A lysine on a strand of the target, a YbjN domain-containing protein, stands out at this site: the end of the starting minibinder's helix and the loop after it gather around this residue with hydrogen bonds and a salt bridge.

Target sequence: MKFTSIIAGTALALALPVSAQAQTVTGANTDEILSVAQNYGEASLTKQSNGDPQITGKIGGIAYQVYFRNCTNNRNCEDLNFYLGFLDIKPSLEEINDWNFNKRFSRAYLDQDEDACVEMDLDLVQGVSTNYLDSQFSLWKMVVEQFSDHVGYDS

Starting binder: NTFASLGNRFQIRLAARNGNALKIFFKVEGDKVTATAEVPEGIKLTEEDAESLAEQLEIVINDYSEELKEEARKAFEEVIKEIKENQ

Folding the sequences together gives this model.
Amino acid sequence: MKFTSIIAGTALALALPVSAQAQTVTGANTDEILSVAQNYGEASLTKQSNGDPQITGKIGGIAYQVYFRNCTNNRNCEDLNFYLGFLDIKPSLEEINDWNFNKRFSRAYLDQDEDACVEMDLDLVQGVSTNYLDSQFSLWKMVVEQFSDHVGYDS
Amino acid sequence: NTFASLGNRFQIRLAARNGNALKIFFKVEGDKVTATAEVPEGIKLTEEDAESLAEQLEIVINDYSEELKEEARKAFEEVIKEIKENQ
């Protein structure tokens, strides 16, 4: 009985499982990151002034940004910076310190206009799973909701 | 300062980090929308920048009535025109 190997060179067909591509996300994977953001509300890929990518999104009617950082030629960015600022909400420094003393995973501050801001950073240099990225957006959702309550934002 | 509002005001920005962003402030009064810009020295608005700002606007206003969306877009276009004429 002859066995015609179409594919003696088809060892490549036997290597057919793509490695867990959907489980490894870096800052090069802007469409994947956008797709995860879109599980949490409207989100769109936009750009920073220097040409680096950013995501503009909404969670519970509250608009936020995700800045891509440490990019090479506006690509292959190494980390994400989640950002939310509240126009004309000016808590005291004591209220900001109370947040930073009692809450984890973010940092709050007053900007140069004394408006309340909160940020979270995520390193992607070594790659993360899609599930891990989703958990980070879930964490960001919690930060958005809790910080808005903390500063007295009621829609 | 960027995307959350106290009901009738919001901003969008062409992000550089904190401080030196080009910002556009919107104010909603009934069925009218007005906009003003804060433009840092040395910033030159490209077409790509204007497109990014427009995409941000669409996210912010996505839950507005169609009439109010059109007013916001009109205010945005007027501000973009003003910025381009002065640079």
């Amino acid at each position: 009985m002859k066995f015609t190997s179409i594919i003696a060179g088809t060892a490549l067909a036997l290597a057919l499982p793509v490695s867990a591509q959907a489980q490894t996300v870096t800052g090069a994977n802007t469409d994947e990151i956008l797709s995860v953001a879109q599980n949490y509300g409207e989100a769109s890929l936009t750009k920073q002034s220097n040409g680096d990518p950013q995501i503009t999104g909404k969670i519970g009617g509250i608009a936020y940004q995700v800045y891509f950082r440490n990019c090479t030629n506006n690509r292959n960015c190494e980390d994400l910076n989640f950002y939310l600022g509240f126009l004309d909400i000016k808590p005291s420094l004591e209220e900001i310190n109370d947040w930073n003393f009692n809450k984890r995973f973010s940092r709050a501050y007053l900007d140069q206009d004394e408006d309340a801001c909160v940020e979270m950073d995520l390193d992607l240099v070594q790659g993360v799973s899609t599930n891990y990225l989703d958990s980070q957006f879930s964490l960001w959702k919690m930060v958005v909701e809790q910080f808005s309550d903390h500063v007295g934002y009621d829609s | 300062n960027t995307f959350a509002s106290l009901g009738n005001r919001f901003q969008i920005r062409l992000a550089a980090r904190n401080g030196n962003a080009l910002k556009i402030f919107f104010k909603v009064e009934g069925d009218k929308v007005t906009a003003t810009a804060e433009v840092p020295e040395g910033i030159k608005l490209t077409e790509e920048d204007a497109e990014s700002l427009a995409e941000q606007l669409e996210i912010v206003i996505n839950d507005y009535s169609e009439e109010l969306k059109e007013e916001a877009r009109k205010a945005f276009e007027e501000v973009i025109k003003e910025i381009k004429e002065n640079q």

That lysine is target K58. Each step edits the parent, meaning the best design so far. All structures and binding outcomes here are computational estimates, and none has been measured.

## Step 1: F3Y

Problem: What follows when F3Y adds a hydroxyl to a ring on the binder's first strand?

Solution: Predicted binding is about the same, and the parent stays. F3 rests on target A63 and Q65, whereas Y3 only grazes target I89. The pose shifts, and binder L14 gains packing against target Q48, perhaps offsetting lost contacts with target F86 and I89.

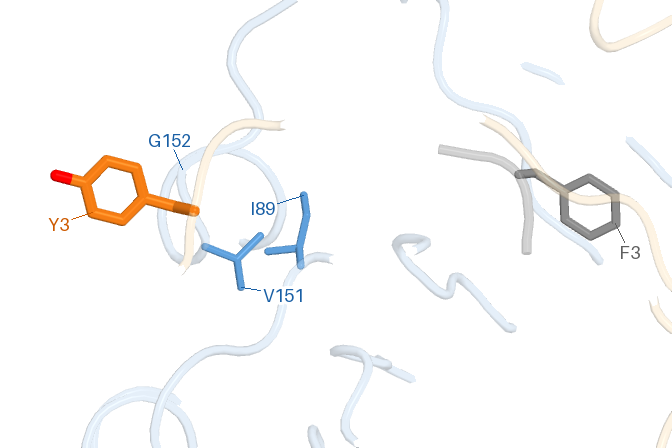
F3Y with the old binder overlaid on the new pose, showing the old side chain in gray, the new in orange, and target I89, V151 and G152 in blue. These views use one predicted model apiece and draw its polar contacts as dashes; the text counts only contacts that most of the models share.

## Step 2: E55K

Problem: E55K reverses a charge on the binder's first helix. How does it fare?

Solution: It is expected to enhance affinity greatly and becomes the parent. E55 only skims target S44, L45 and T46, while K55 packs against T46. Lysine's long hydrocarbon stem may lie better along this strand.

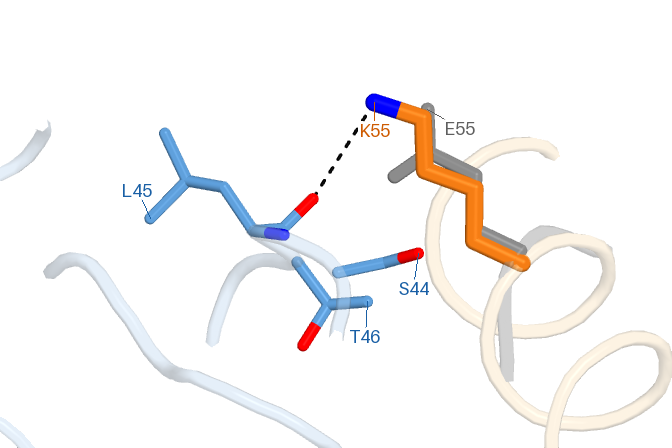
E55K beside target S44, L45 and T46.

## Step 3: A16Y

Problem: What does A16Y, a large ring on the binder's second strand, do?

Solution: The variant comes out far behind in the prediction and is dropped. A16 has no steady contact, whereas Y16 packs against target S49 and makes a backbone hydrogen bond to it. Binder R17 also reaches target N50. These gains do not explain the decline.

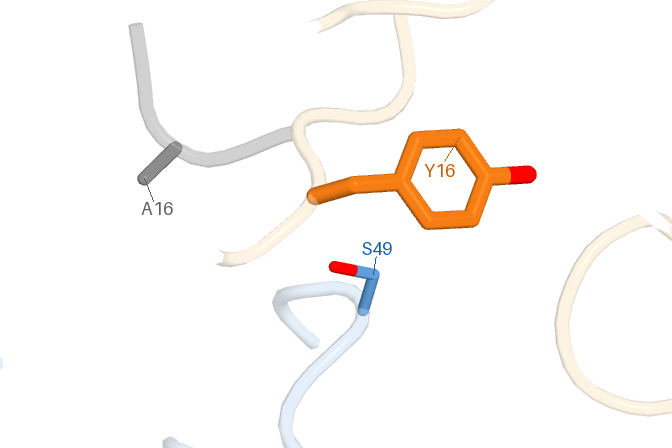
A16Y near target S49, with the old binder overlaid on the new pose.

## Step 4: L14R

Problem: L14R puts a charge in place of a hydrophobic side chain on the second strand. What happens?

Solution: The edit is predicted to impair binding severely, so L14 stays. The leucine lies against target S49, and with arginine the binder cannot be placed reliably. A long, charged group may be hard to accommodate there.

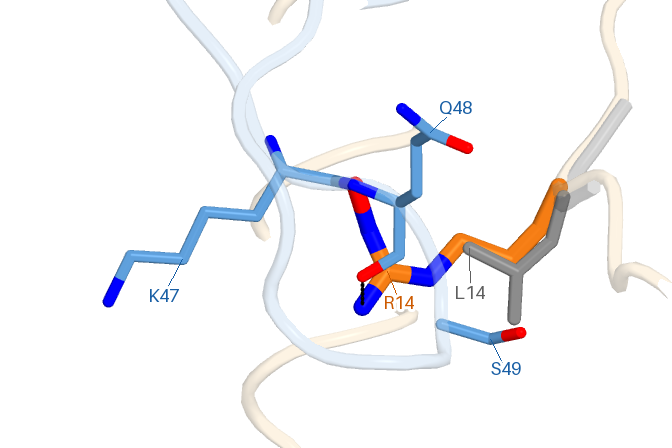
L14R beside target K47, Q48 and S49.

## Step 5: T2D

Problem: How does T2D, an added acid on the first strand, compare with the parent?

Solution: The modelled interface deteriorates, and the edit is discarded. Neither residue touches the target steadily, so contacts give no explanation. One possibility is that aspartate supports a strand less well than branched threonine.

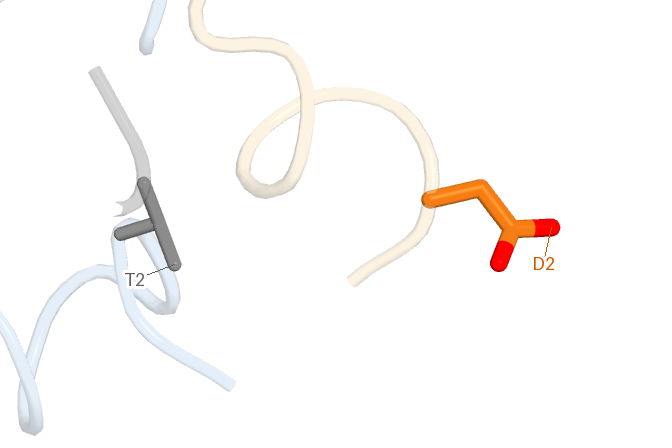
T2D, with the old binder overlaid on the new pose and no target residue near enough to draw.

## Step 6: F3Q

Problem: F3Q trades the first strand's aromatic ring for an amide. What is the effect?

Solution: It is expected to reduce affinity and is not kept. Packing against target A63 gives way to a glancing contact with target D154. Since tyrosine is tolerated here, the position may prefer a ring.

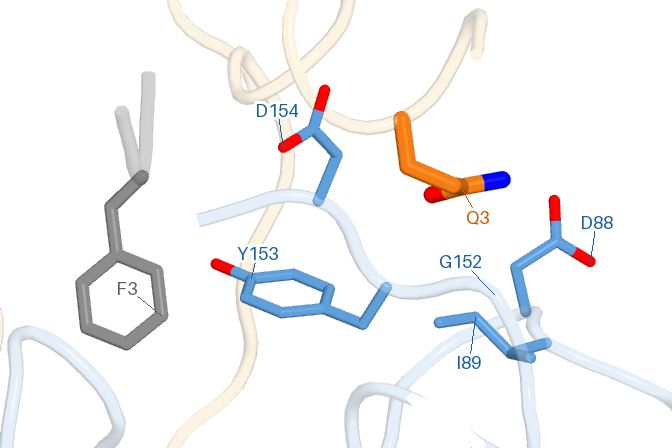
F3Q near target D88, I89, Y153 and D154, with the old binder overlaid on the new pose.

## Step 7: I59L

Problem: I59L moves a side-chain branch near the end of the first helix. How does the design respond?

Solution: It falls far behind in the prediction, and the parent stands. I59 nestles among target E42, A43, S44, T56, G57 and K58, with a backbone hydrogen bond to K58. Leucine yields no dependable pose, suggesting that this patch selects for shape as well as hydrophobicity.

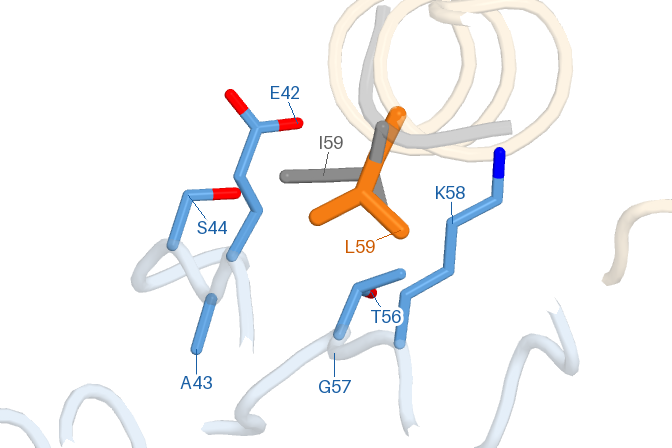
I59L among target E42, A43, S44, T56, G57 and K58.

## Step 8: N62A

Problem: What comes of N62A in the loop after that helix?

Solution: This edit is predicted to impair binding, so N62 remains. Its amide hydrogen-bonds to target K58, while alanine merely brushes target E42 and K58. Losing that bond is the likely cost.

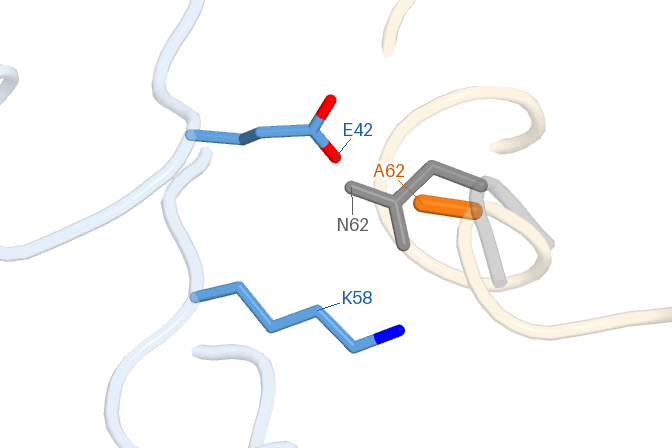
N62A beside target E42 and K58.

## Step 9: Q11I

Problem: Q11I makes a second-strand position hydrophobic. Where does it rank?

Solution: The modelled interface deteriorates sharply, and the edit is rejected. I11 packs against target L87, which Q11 hardly reaches, but binder F3 loses its packing on target A63. That trade may contribute, though it does not clearly account for so large a drop.

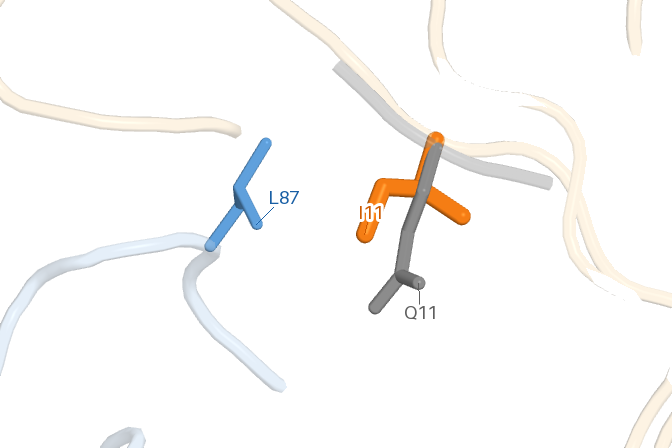
Q11I beside target L87.

## Step 10: R17K

Problem: R17K swaps one positive side chain for another in the loop after the second strand. What results?

Solution: The variant comes out ahead in the prediction and is the new parent. R17 lies against target R69, close to a like charge. K17 keeps that packing and adds packing on target Y67, a hydrogen bond to Y109 and a salt bridge with E119. Binder A16 also gains a backbone hydrogen bond to target S49. These gains probably outweigh the nearness of positive target R107 and the lost packing of binder S52 on target K47.

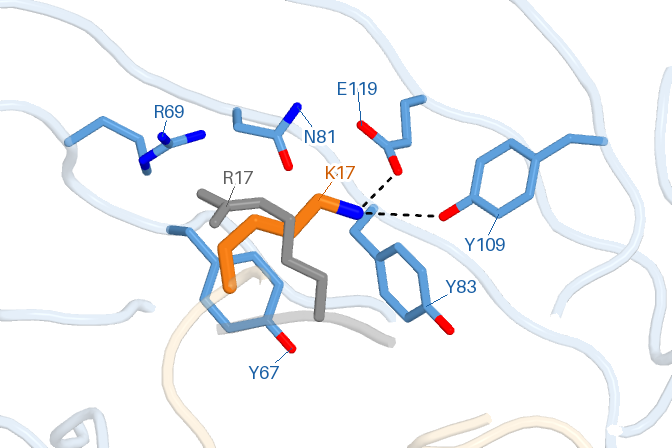
R17K among target Y67, R69, Y109 and E119.

## Step 11: T2E, L6H and R13L

Problem: How do T2E on the first strand, L6H in the following loop and R13L on the second strand fare together?

Solution: They are expected to reduce affinity greatly, and none is kept. Binder position 6 trades packing on target I89 for packing on D88 and a hydrogen bond to its backbone. Positions 2 and 13 make little contact before or after. Binder K17 loses its packing on target Y67 and R69 and its E119 salt bridge, a plausible cost that cannot be assigned to any one edit.

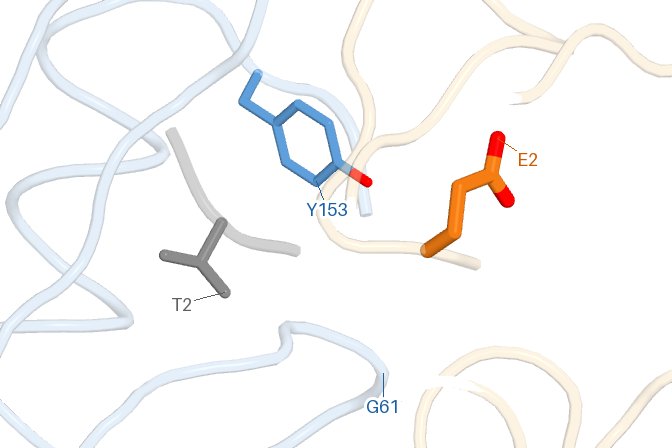
T2E near target G61 and Y153, with the old binder overlaid on the new pose.

## Step 12: N1D, F3Y and N62W

Problem: N1D and F3Y alter the first strand, and N62W alters the loop after the first helix. What is their joint effect?

Solution: The set is predicted to impair binding severely and is dropped. In the parent, N1 makes a backbone hydrogen bond to target Y83, F3 rests on target A63, Y64 and Q65, and N62 hydrogen-bonds to target E42 and K58. The variant has no trustworthy pose. Replacing N62 may contribute, as in step 8, but the edits cannot be separated here.

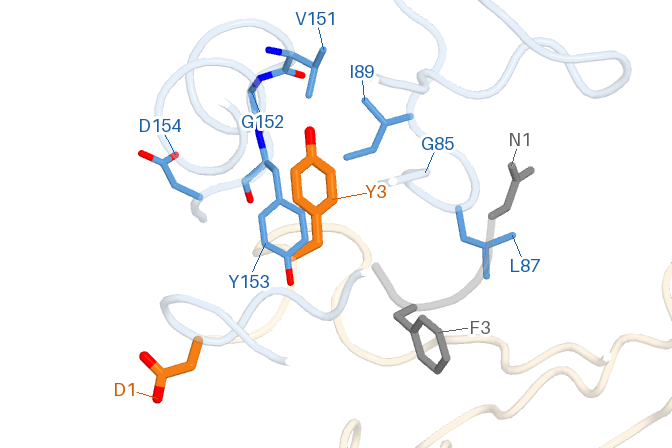
F3Y and N1D near target G85, L87, I89 and Y153, with the variant overlaid on the parent's pose.

## Step 13: A15P

Problem: What happens when A15P places proline in the second strand?

Solution: A large loss of affinity is predicted, so alanine stays. A15 pairs backbone to backbone with target S49, whereas the proline variant finds no reliable placement. Proline lacks an amide hydrogen and restricts the backbone, which probably disrupts this pairing.

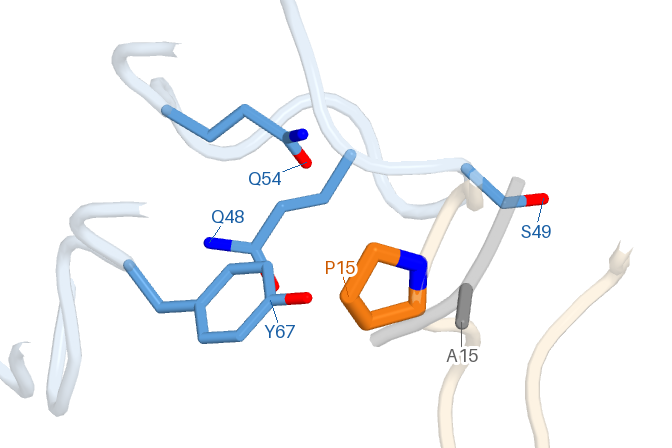
A15P beside target Q48, S49, Q54 and Y67.

## Step 14: Q11Y

Problem: Q11Y brings an aromatic ring to the second strand. How does it compare?

Solution: It comes out far behind in the prediction and is set aside. Where Q11 only grazes target L87, Y11 packs against it and hydrogen-bonds to target Y83. Binder A15 gains contacts too, but binder A16 loses its bond to target S49, binder K17 loses packing on target Y67 and R69, and binder E38 nears the like-charged target D113. The local gain may come at the expense of the wider fit.

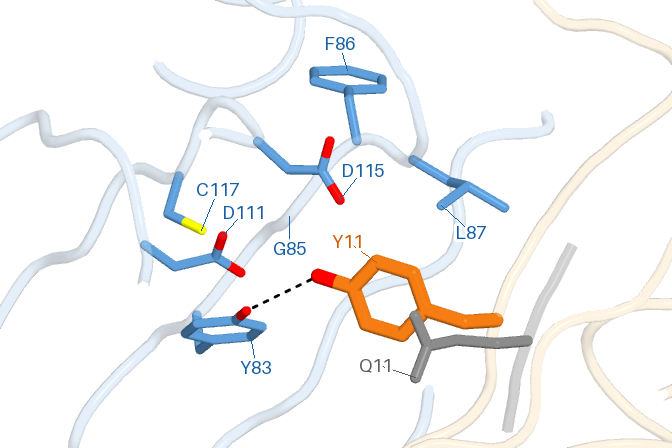
Q11Y near target Y83, G85, F86 and L87.

## Step 15: A16S, K17R and N18D

Problem: A16S, K17R and N18D change the end of the second strand and its loop. What follows?

Solution: The modelled interface improves, and all three edits enter the parent. S16 keeps alanine's contacts with target S49 and N50, adding a side-chain hydrogen bond to S49 and packing on Q48. R17 lacks lysine's bond to target Y109 and sits near positive R69 and R107, but retains the Y67 and R69 packing and the E119 salt bridge. N18 hardly touches target R69, and D18 has no steady contact. Binder F3 loses packing on target A63. Serine's new contacts may help, but no variant isolates them.

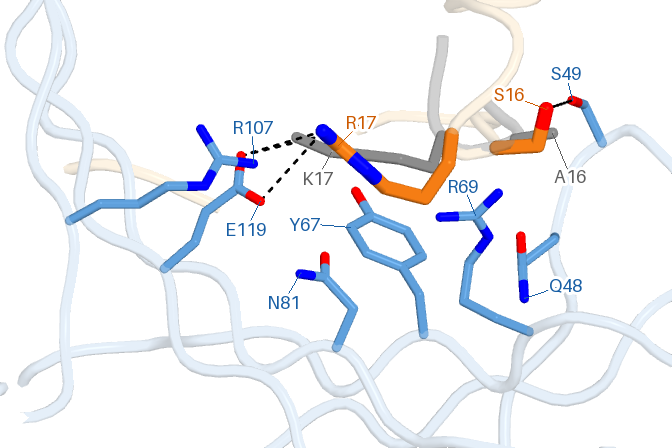
K17R and A16S among target Q48, S49, Y67, R69, R107 and E119.

## Step 16: E48D

Problem: E48D shortens an acid on the first helix. What does that do?

Solution: Predicted affinity is essentially unchanged, and the parent is retained. Either acid forms a salt bridge with target K47, so charge seems to matter more than length. Binder R9 loses packing on target D88 at little apparent cost.

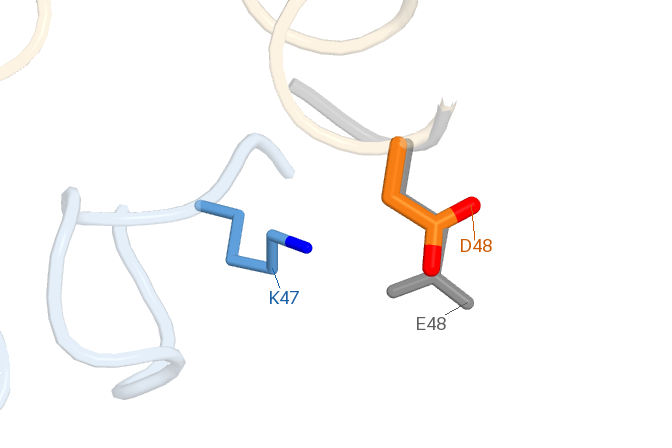
E48D beside target K47.

## Step 17: Q56I

Problem: How does Q56I, a branched hydrophobic residue on the first helix, fare?

Solution: It is expected to reduce affinity sharply and is not adopted. Both residues pack against target T46 and T56, but only glutamine hydrogen-bonds to target Q65. Binder K55 also loses its bond to the backbone of target L45, and binder R9 its packing on target D88. The amide may help hold the helix in position.

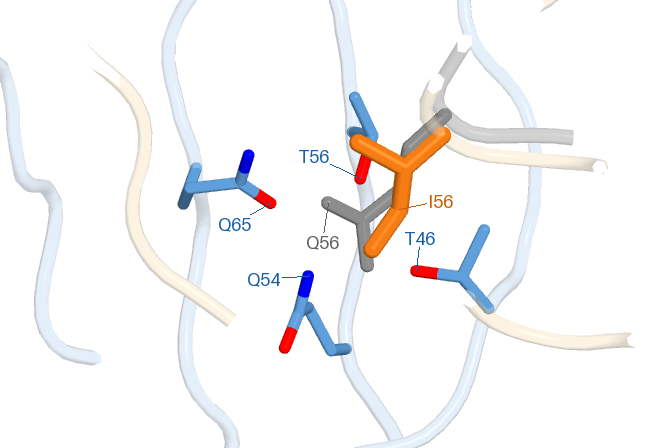
Q56I among target T46, Q54, T56 and Q65.

## What the predictions favor

The best design is the parent from step 15, far ahead of the start in the prediction and with a confidently modelled interface. It carries A16S, N18D and E55K, with position 17 back to arginine.

Final binder: NTFASLGNRFQIRLASRDGNALKIFFKVEGDKVTATAEVPEGIKLTEEDAESLAKQLEIVINDYSEELKEEARKAFEEVIKEIKENQ

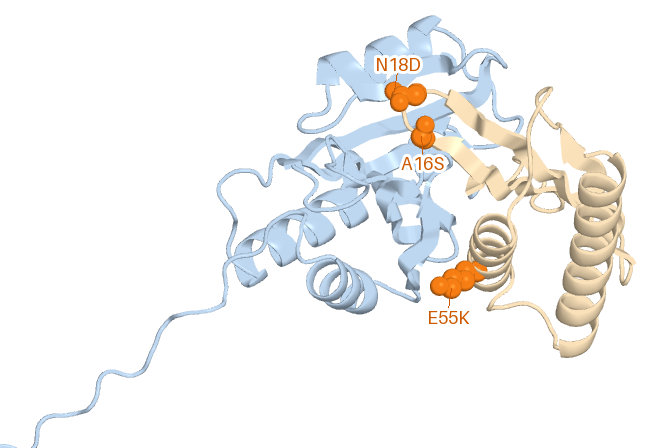
The final complex, with the target pale blue, the binder pale orange and side chains that differ from the start as orange spheres.

Along the binder's first helix, the predictions favor isoleucine at 59 for the patch beside target K58, glutamine at 56 to reach target Q65, lysine at 55 against target T46, and either acid at 48 for target K47. In the next loop, asparagine at 62 supplies hydrogen bonds to target E42 and K58.

On the binder's second strand, they favor leucine at 14, a backbone at 15 free to pair with target S49, and a small residue at 16. Position 17 suits a positive side chain that reaches target E119 while packing on Y67 and R69. An aromatic ring at binder position 3 and glutamine at 11 are also preferred.

The binder changes to avoid, by these predictions, are aspartate at 2, bulky hydrophobic groups at 11 or 16, arginine at 14, proline at 15, loss of the amides at 56 or 62, and even leucine at 59. An added local contact is no guarantee of better predicted binding, especially when contacts elsewhere give way.